Interviewer: The target is an FAD/FMN-containing dehydrogenase from Polynucleobacter.

Target sequence: MKKLLGLALFLCGFALIASANQPAGAARIGDSLVLEMKDQHDQTVAINEQTNLILFAAGKSTSALMSKTLEDLPPTILKDKKAIYVADISGMPGFITKMVAIPKMQKRPYTIAILRDEAQSKLFPQKDDAITVIKLKSGKVTEINFVTKQEEIIKALQ

Starting binder: ELNLKDFEFKNLRVKVSFPGFGNFEFTFDFFDLEIDDDGEERRFLRVTVIDDDGETYTYIAEINEDGQLEPSEDVDEEDILELLEILELALEEQ

Designer: Every structure and outcome here is a computed prediction, with nothing measured in a lab.

Interviewer: The first round changes the binder's D to S at position 51 and Y to H at 57. Does it bind better?

Designer: No, it is predicted to bind worse, so the starting design stays. H57 keeps the tyrosine's contacts with target M99 and V100 and adds a hydrogen bond. But binder positions 51 and 55 lose salt bridges to target K104 and K107, which may outweigh that.

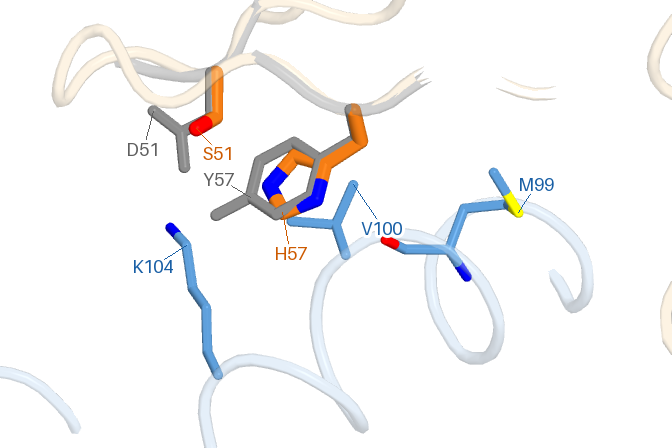
Y to H at 57 and D to S at 51, old side chains gray and new orange, with target M99, V100 and K104 in blue. Only one of the repeated predictions is pictured each time, with dashes for its possible hydrogen bonds; the text counts only contacts that most of the models share.

Interviewer: With F to Y at position 24 and E to I at 82, is binding tighter or looser?

Designer: Neither; predicted binding is about the same, so neither is kept. Y24 still rests against target I96 and V100. I82 trades hydrogen bonds to the target's G94 and F95 backbone for nonpolar contact with F95, perhaps an even exchange.

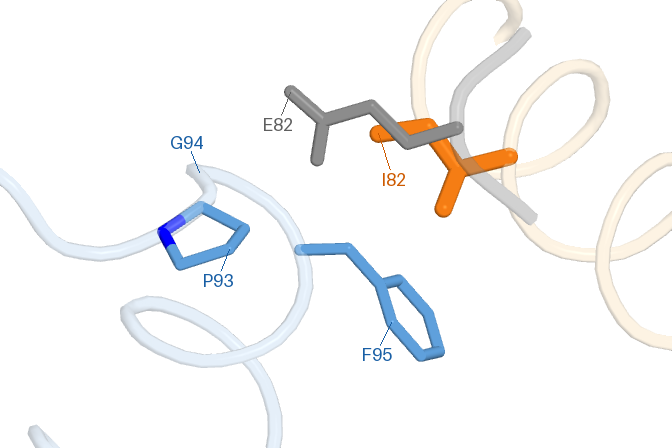
E to I at 82, with target P93, G94 and F95.

Interviewer: Would Y to L at position 59 and V to T at 75 bind better or worse?

Designer: About the same in the prediction, so both are dropped. L59 touches target F95 as well as M99, while the binder's loop residue 75 lets go of F95. The changes may offset each other.

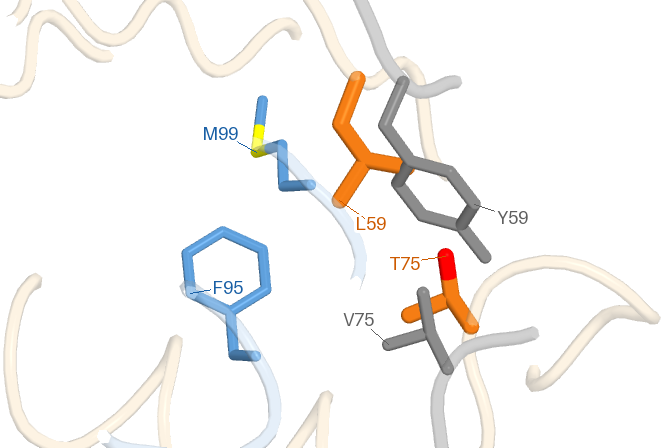
Y to L at 59 and V to T at 75, with target F95 and M99.

Interviewer: Do F to W at position 21 and L to A at 83 raise, lower or preserve binding?

Designer: They lower predicted binding sharply and are discarded. Binder F21 nestles against target G59, I89, G91 and M92, and binder L83 against target F95. Tryptophan may be too bulky or alanine too small, but the variant cannot be placed reliably.

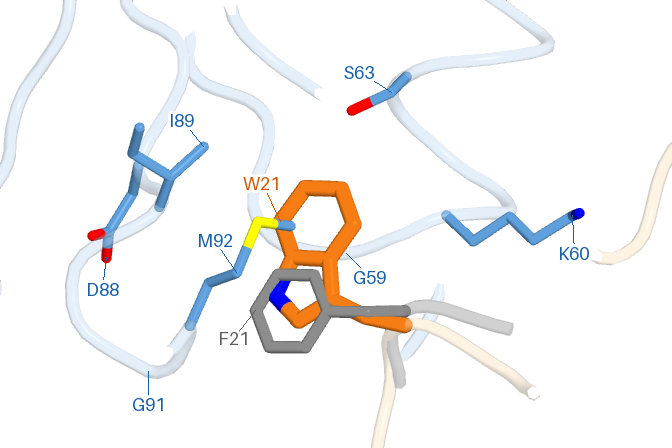
F to W at 21, with target G59, I89, G91 and M92.

Interviewer: Suppose I claim that D to N at position 51 and D to E at 76 improve the binder. Do you agree?

Designer: I disagree; it is expected to bind worse, and we keep neither. The aspartates pair with target K104 and K98, respectively. Losing the charge at 51 could matter, though the new binding geometry is uncertain.

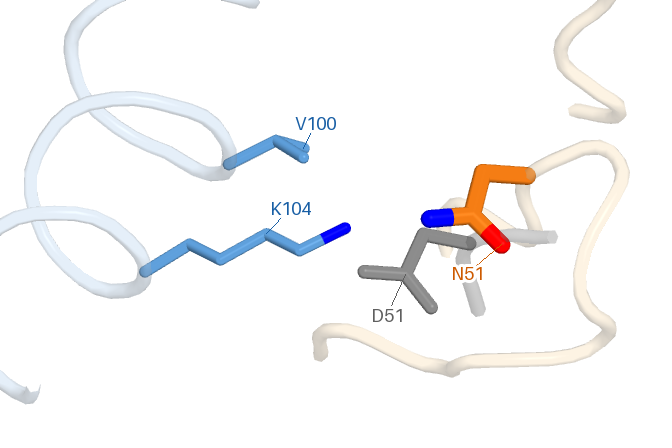
D to N at 51, with target V100 and K104.

Interviewer: Do G to Q at position 22 and E to L at 82 help?

Designer: No, computed binding falls, so both go. Binder G22 only grazes target K60, while binder E82 hydrogen-bonds to the start of a target helix. The variant's position is unclear, and since isoleucine at 82 is tolerated in another pairing, I can't simply blame the lost glutamate.

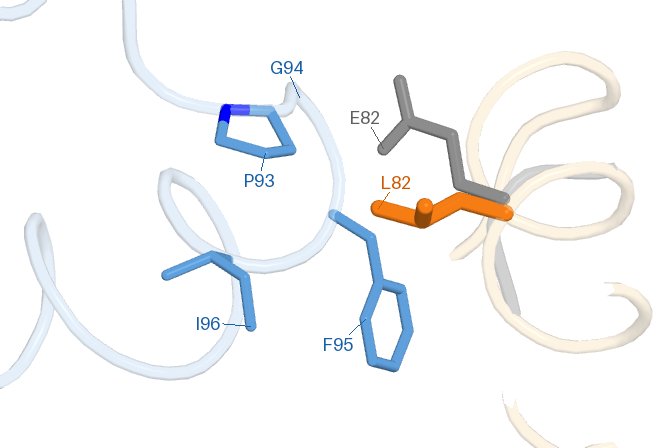
E to L at 82, with target P93, G94 and F95.

Interviewer: Is the hold tighter or looser with Y to R at position 57 and D to N at 74?

Designer: Looser, as modelled, so the starting design stands. No dependable arrangement emerges. Binder Y57 lies on target M99 and V100, and binder D74 brushes target K98. Both mutations make the binder more positive, which may suit this lysine-rich surface poorly.

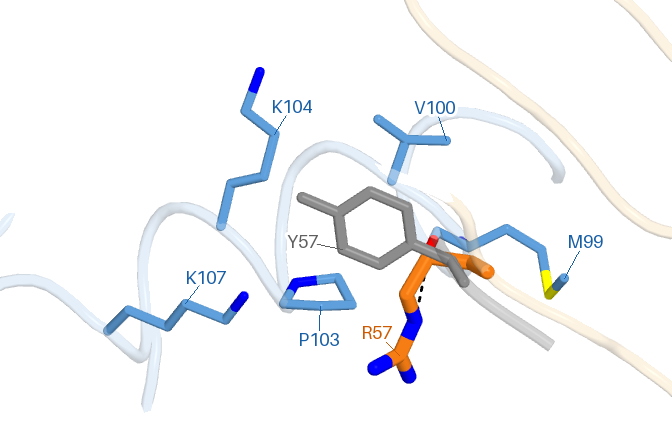
Y to R at 57, with target M99, V100, K104 and K107.

Interviewer: Is E to D at position 55 with D to V at 74 better or worse?

Designer: Better, by prediction, and it becomes the best design so far. V74 lies against target K98 and hydrogen-bonds to it through its own backbone. The shorter D55 loses the salt bridge to target K107. The valine's contacts may explain the gain, but neither mutation is tested alone.

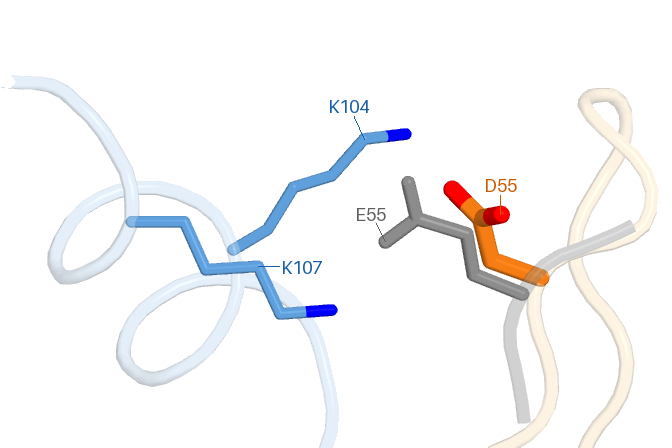
E to D at 55, with target K104 and K107.

Interviewer: What do F to N at position 24 and D to S at 52 do to that design's binding?

Designer: They lower it greatly in the prediction and are left behind. Binder F24 covers target I96 and V100, and binder D52 pairs with target K60. Small, neutral polar residues would probably do neither job, though the variant has no trustworthy placement.

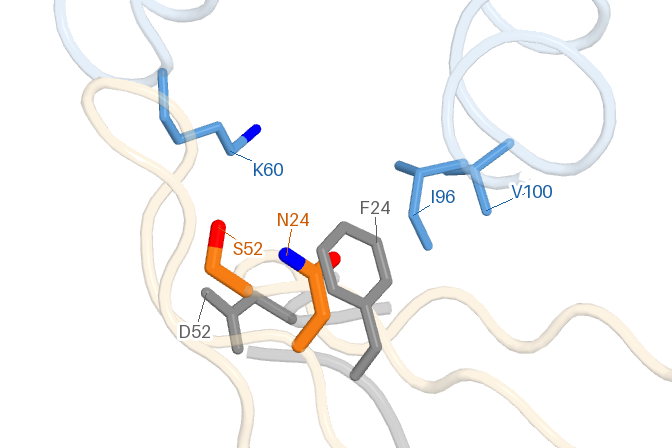
F to N at 24 and D to S at 52, with target K60, I96 and V100.

Interviewer: Agree or disagree: Y to N at position 57, V to I at 74 and L to A at 83 make a better binder.

Designer: Disagree; predicted binding is far worse, so none stays. N57 hydrogen-bonds to the target's M99 backbone but leaves V100, I74 loses target K98, and A83 scarcely reaches target F95. New polar contacts apparently cannot replace that packing.

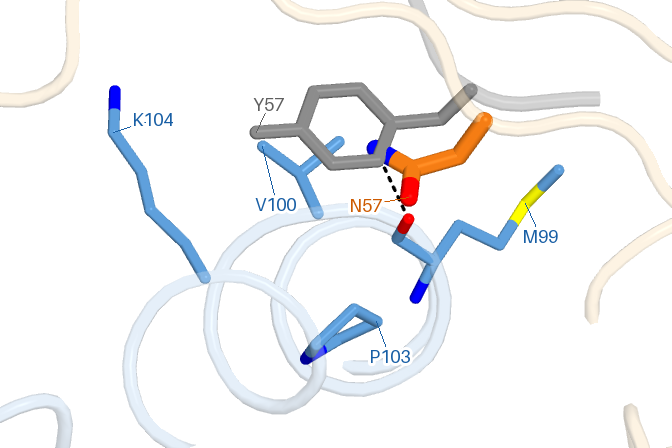
Y to N at 57, with target M99, V100 and K104.

Interviewer: Does binding improve with F to S at position 21, F to H at 26 and Y to I at 59?

Designer: No, computed binding drops steeply, and all are set aside. The original strand residues cover target I89, M92, F95, I96 and M99 between them. Stripping away hydrophobic surface is a likely cause, though the new contacts are too uncertain to read.

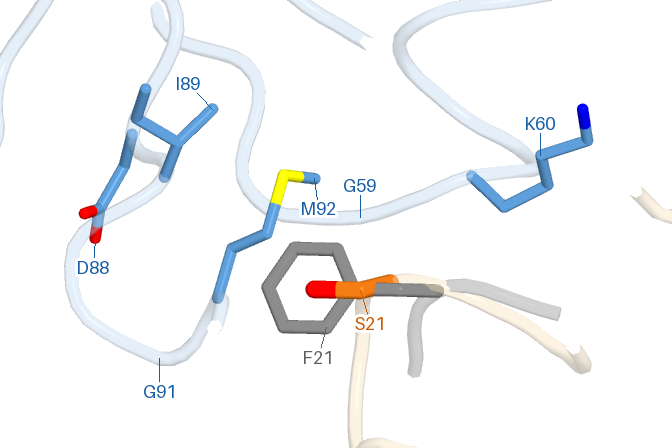
F to S at 21, with target I89, G91 and M92.

Interviewer: Does K to R at position 5, with Y to F at 57 and D to N at 76, bind more tightly or more loosely?

Designer: More tightly, the prediction says, making this the best design so far. Where tyrosine touches only target V100, F57 also reaches M99 and K104, and binder D55 gains a salt bridge to that lysine. Shedding the hydroxyl may help the ring settle, though its effect isn't isolated. N76 gives up a salt bridge to target K98, and R5 makes no lasting contact.

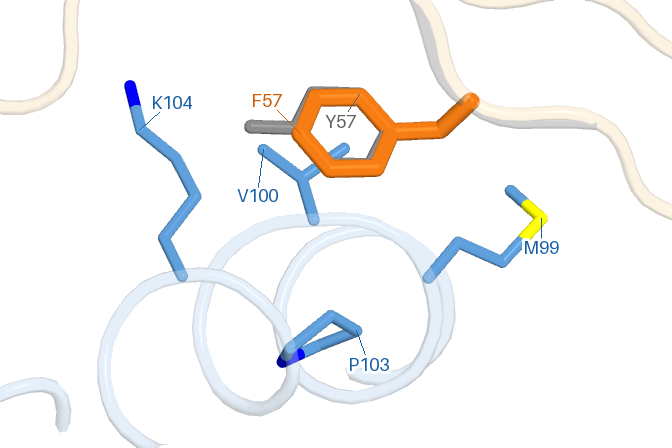
Y to F at 57, with target M99, V100 and K104.

Interviewer: Would G to R at position 20 and V to I at 47 do better or worse than that?

Designer: Better, as computed, and both carry forward. In its loop, R20 keeps the backbone hydrogen bond with target K60, adds hydrogen bonds to the target's A58 and S90 backbone, and forms a salt bridge with target D88. The longer I47 reaches target F95 from its strand. Either or both could contribute.

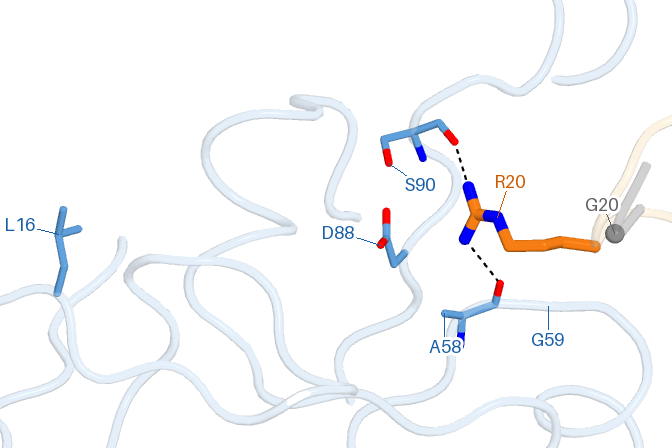
G to R at 20, with target A58, D88 and S90.

Interviewer: Do F to I at position 21 and E to M at 82 raise, lower or preserve binding?

Designer: They lower modelled binding and aren't kept. I21 holds target M92 but loses I89 and G91, suggesting the ring's reach matters. M82 stays on target P93 but lacks the hydrogen bond to G94.

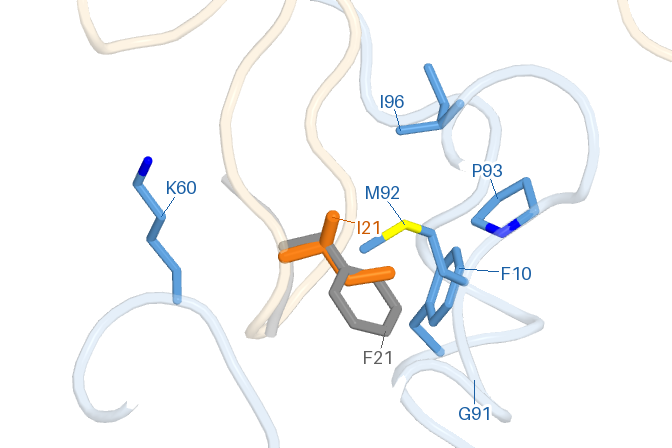
F to I at 21, with target G91, M92 and P93.

Interviewer: Say I claim an improvement from R to M at position 20, F to L at 21 and L to Y at 83.

Designer: I disagree; it is predicted to bind far worse, so we drop it. M20 retains only the backbone bond to target K60, and L21 touches only target M92. Y83 meets target F95 and M99, but the binder shifts, and its I47 and Y59 come off target F95.

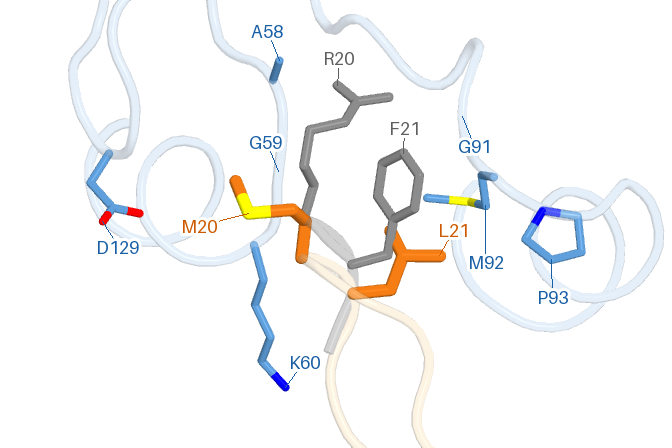
R to M at 20 and F to L at 21, with target A58, K60 and M92.

Interviewer: Do R to T at position 13 and E to D at 73 improve binding?

Designer: No, expected binding stays about the same, and neither is adopted. Neither position has a stable contact with the target before or after.

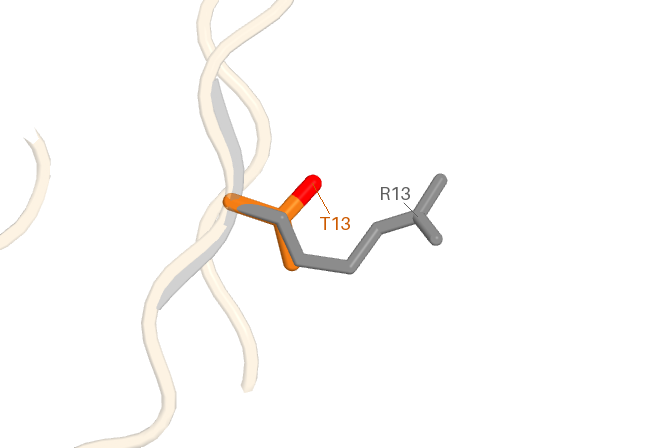
R to T at 13, with no target residue near enough to draw.

Interviewer: Tighter or looser with F to Y at position 18 and V to F at 75?

Designer: Neither; it is predicted to bind about as well, so the best design so far stands. Y18 keeps target P93 and I96. F75 extends beyond target F95 to K98 and M99, while binder Y59 loses target F95. The contacts alone don't explain why there is no gain.

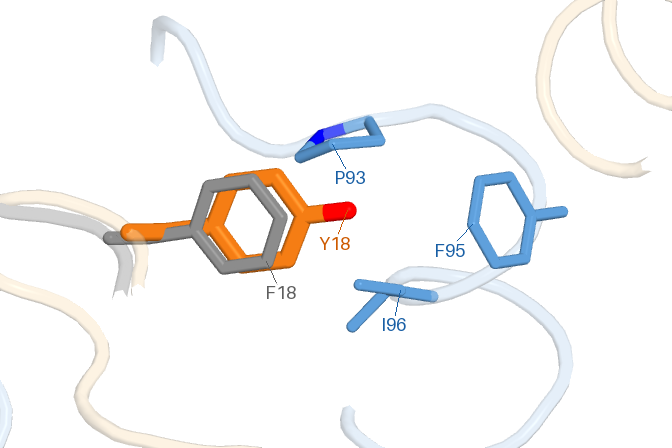
F to Y at 18, with target P93, F95 and I96.

Interviewer: Which design is best overall?

Designer: The one carrying R5, R20, I47, D55, F57, V74 and N76. It is predicted to bind far better than the start, with a confidently modelled interface.

Final binder: ELNLRDFEFKNLRVKVSFPRFGNFEFTFDFFDLEIDDDGEERRFLRITVIDDDGDTFTYIAEINEDGQLEPSEVVNEEDILELLEILELALEEQ

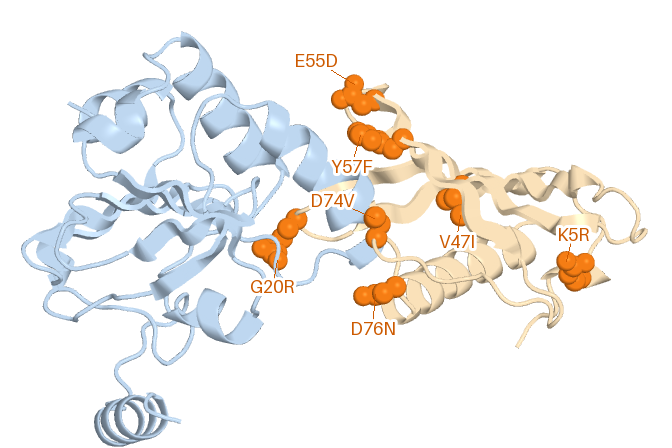
The final complex, target pale blue and binder pale orange, with side chains that differ from the start as orange spheres.

Interviewer: What does this target want from a binder?

Designer: The predictions favor a hydrophobic face over target M92, P93, F95, I96, M99 and V100. On the binder, that means phenylalanine at 21, 26 and 57, aromatic rings at 18 and 24, and nonpolar bulk at 47, 49, 59, 75 and 83. Around the rim, they favor binder R20 for target D88 and the nearby backbone, acids at 51, 52, 53 and 55 for target K60 and K104, and binder V74 and D79 for target K98.

They disfavor designs that replace binder F21, put small polar residues at 24 or 26, shrink L83, neutralize D51, or place histidine, arginine or asparagine at 57. Because the mutations come in groups, each single-position preference remains an inference.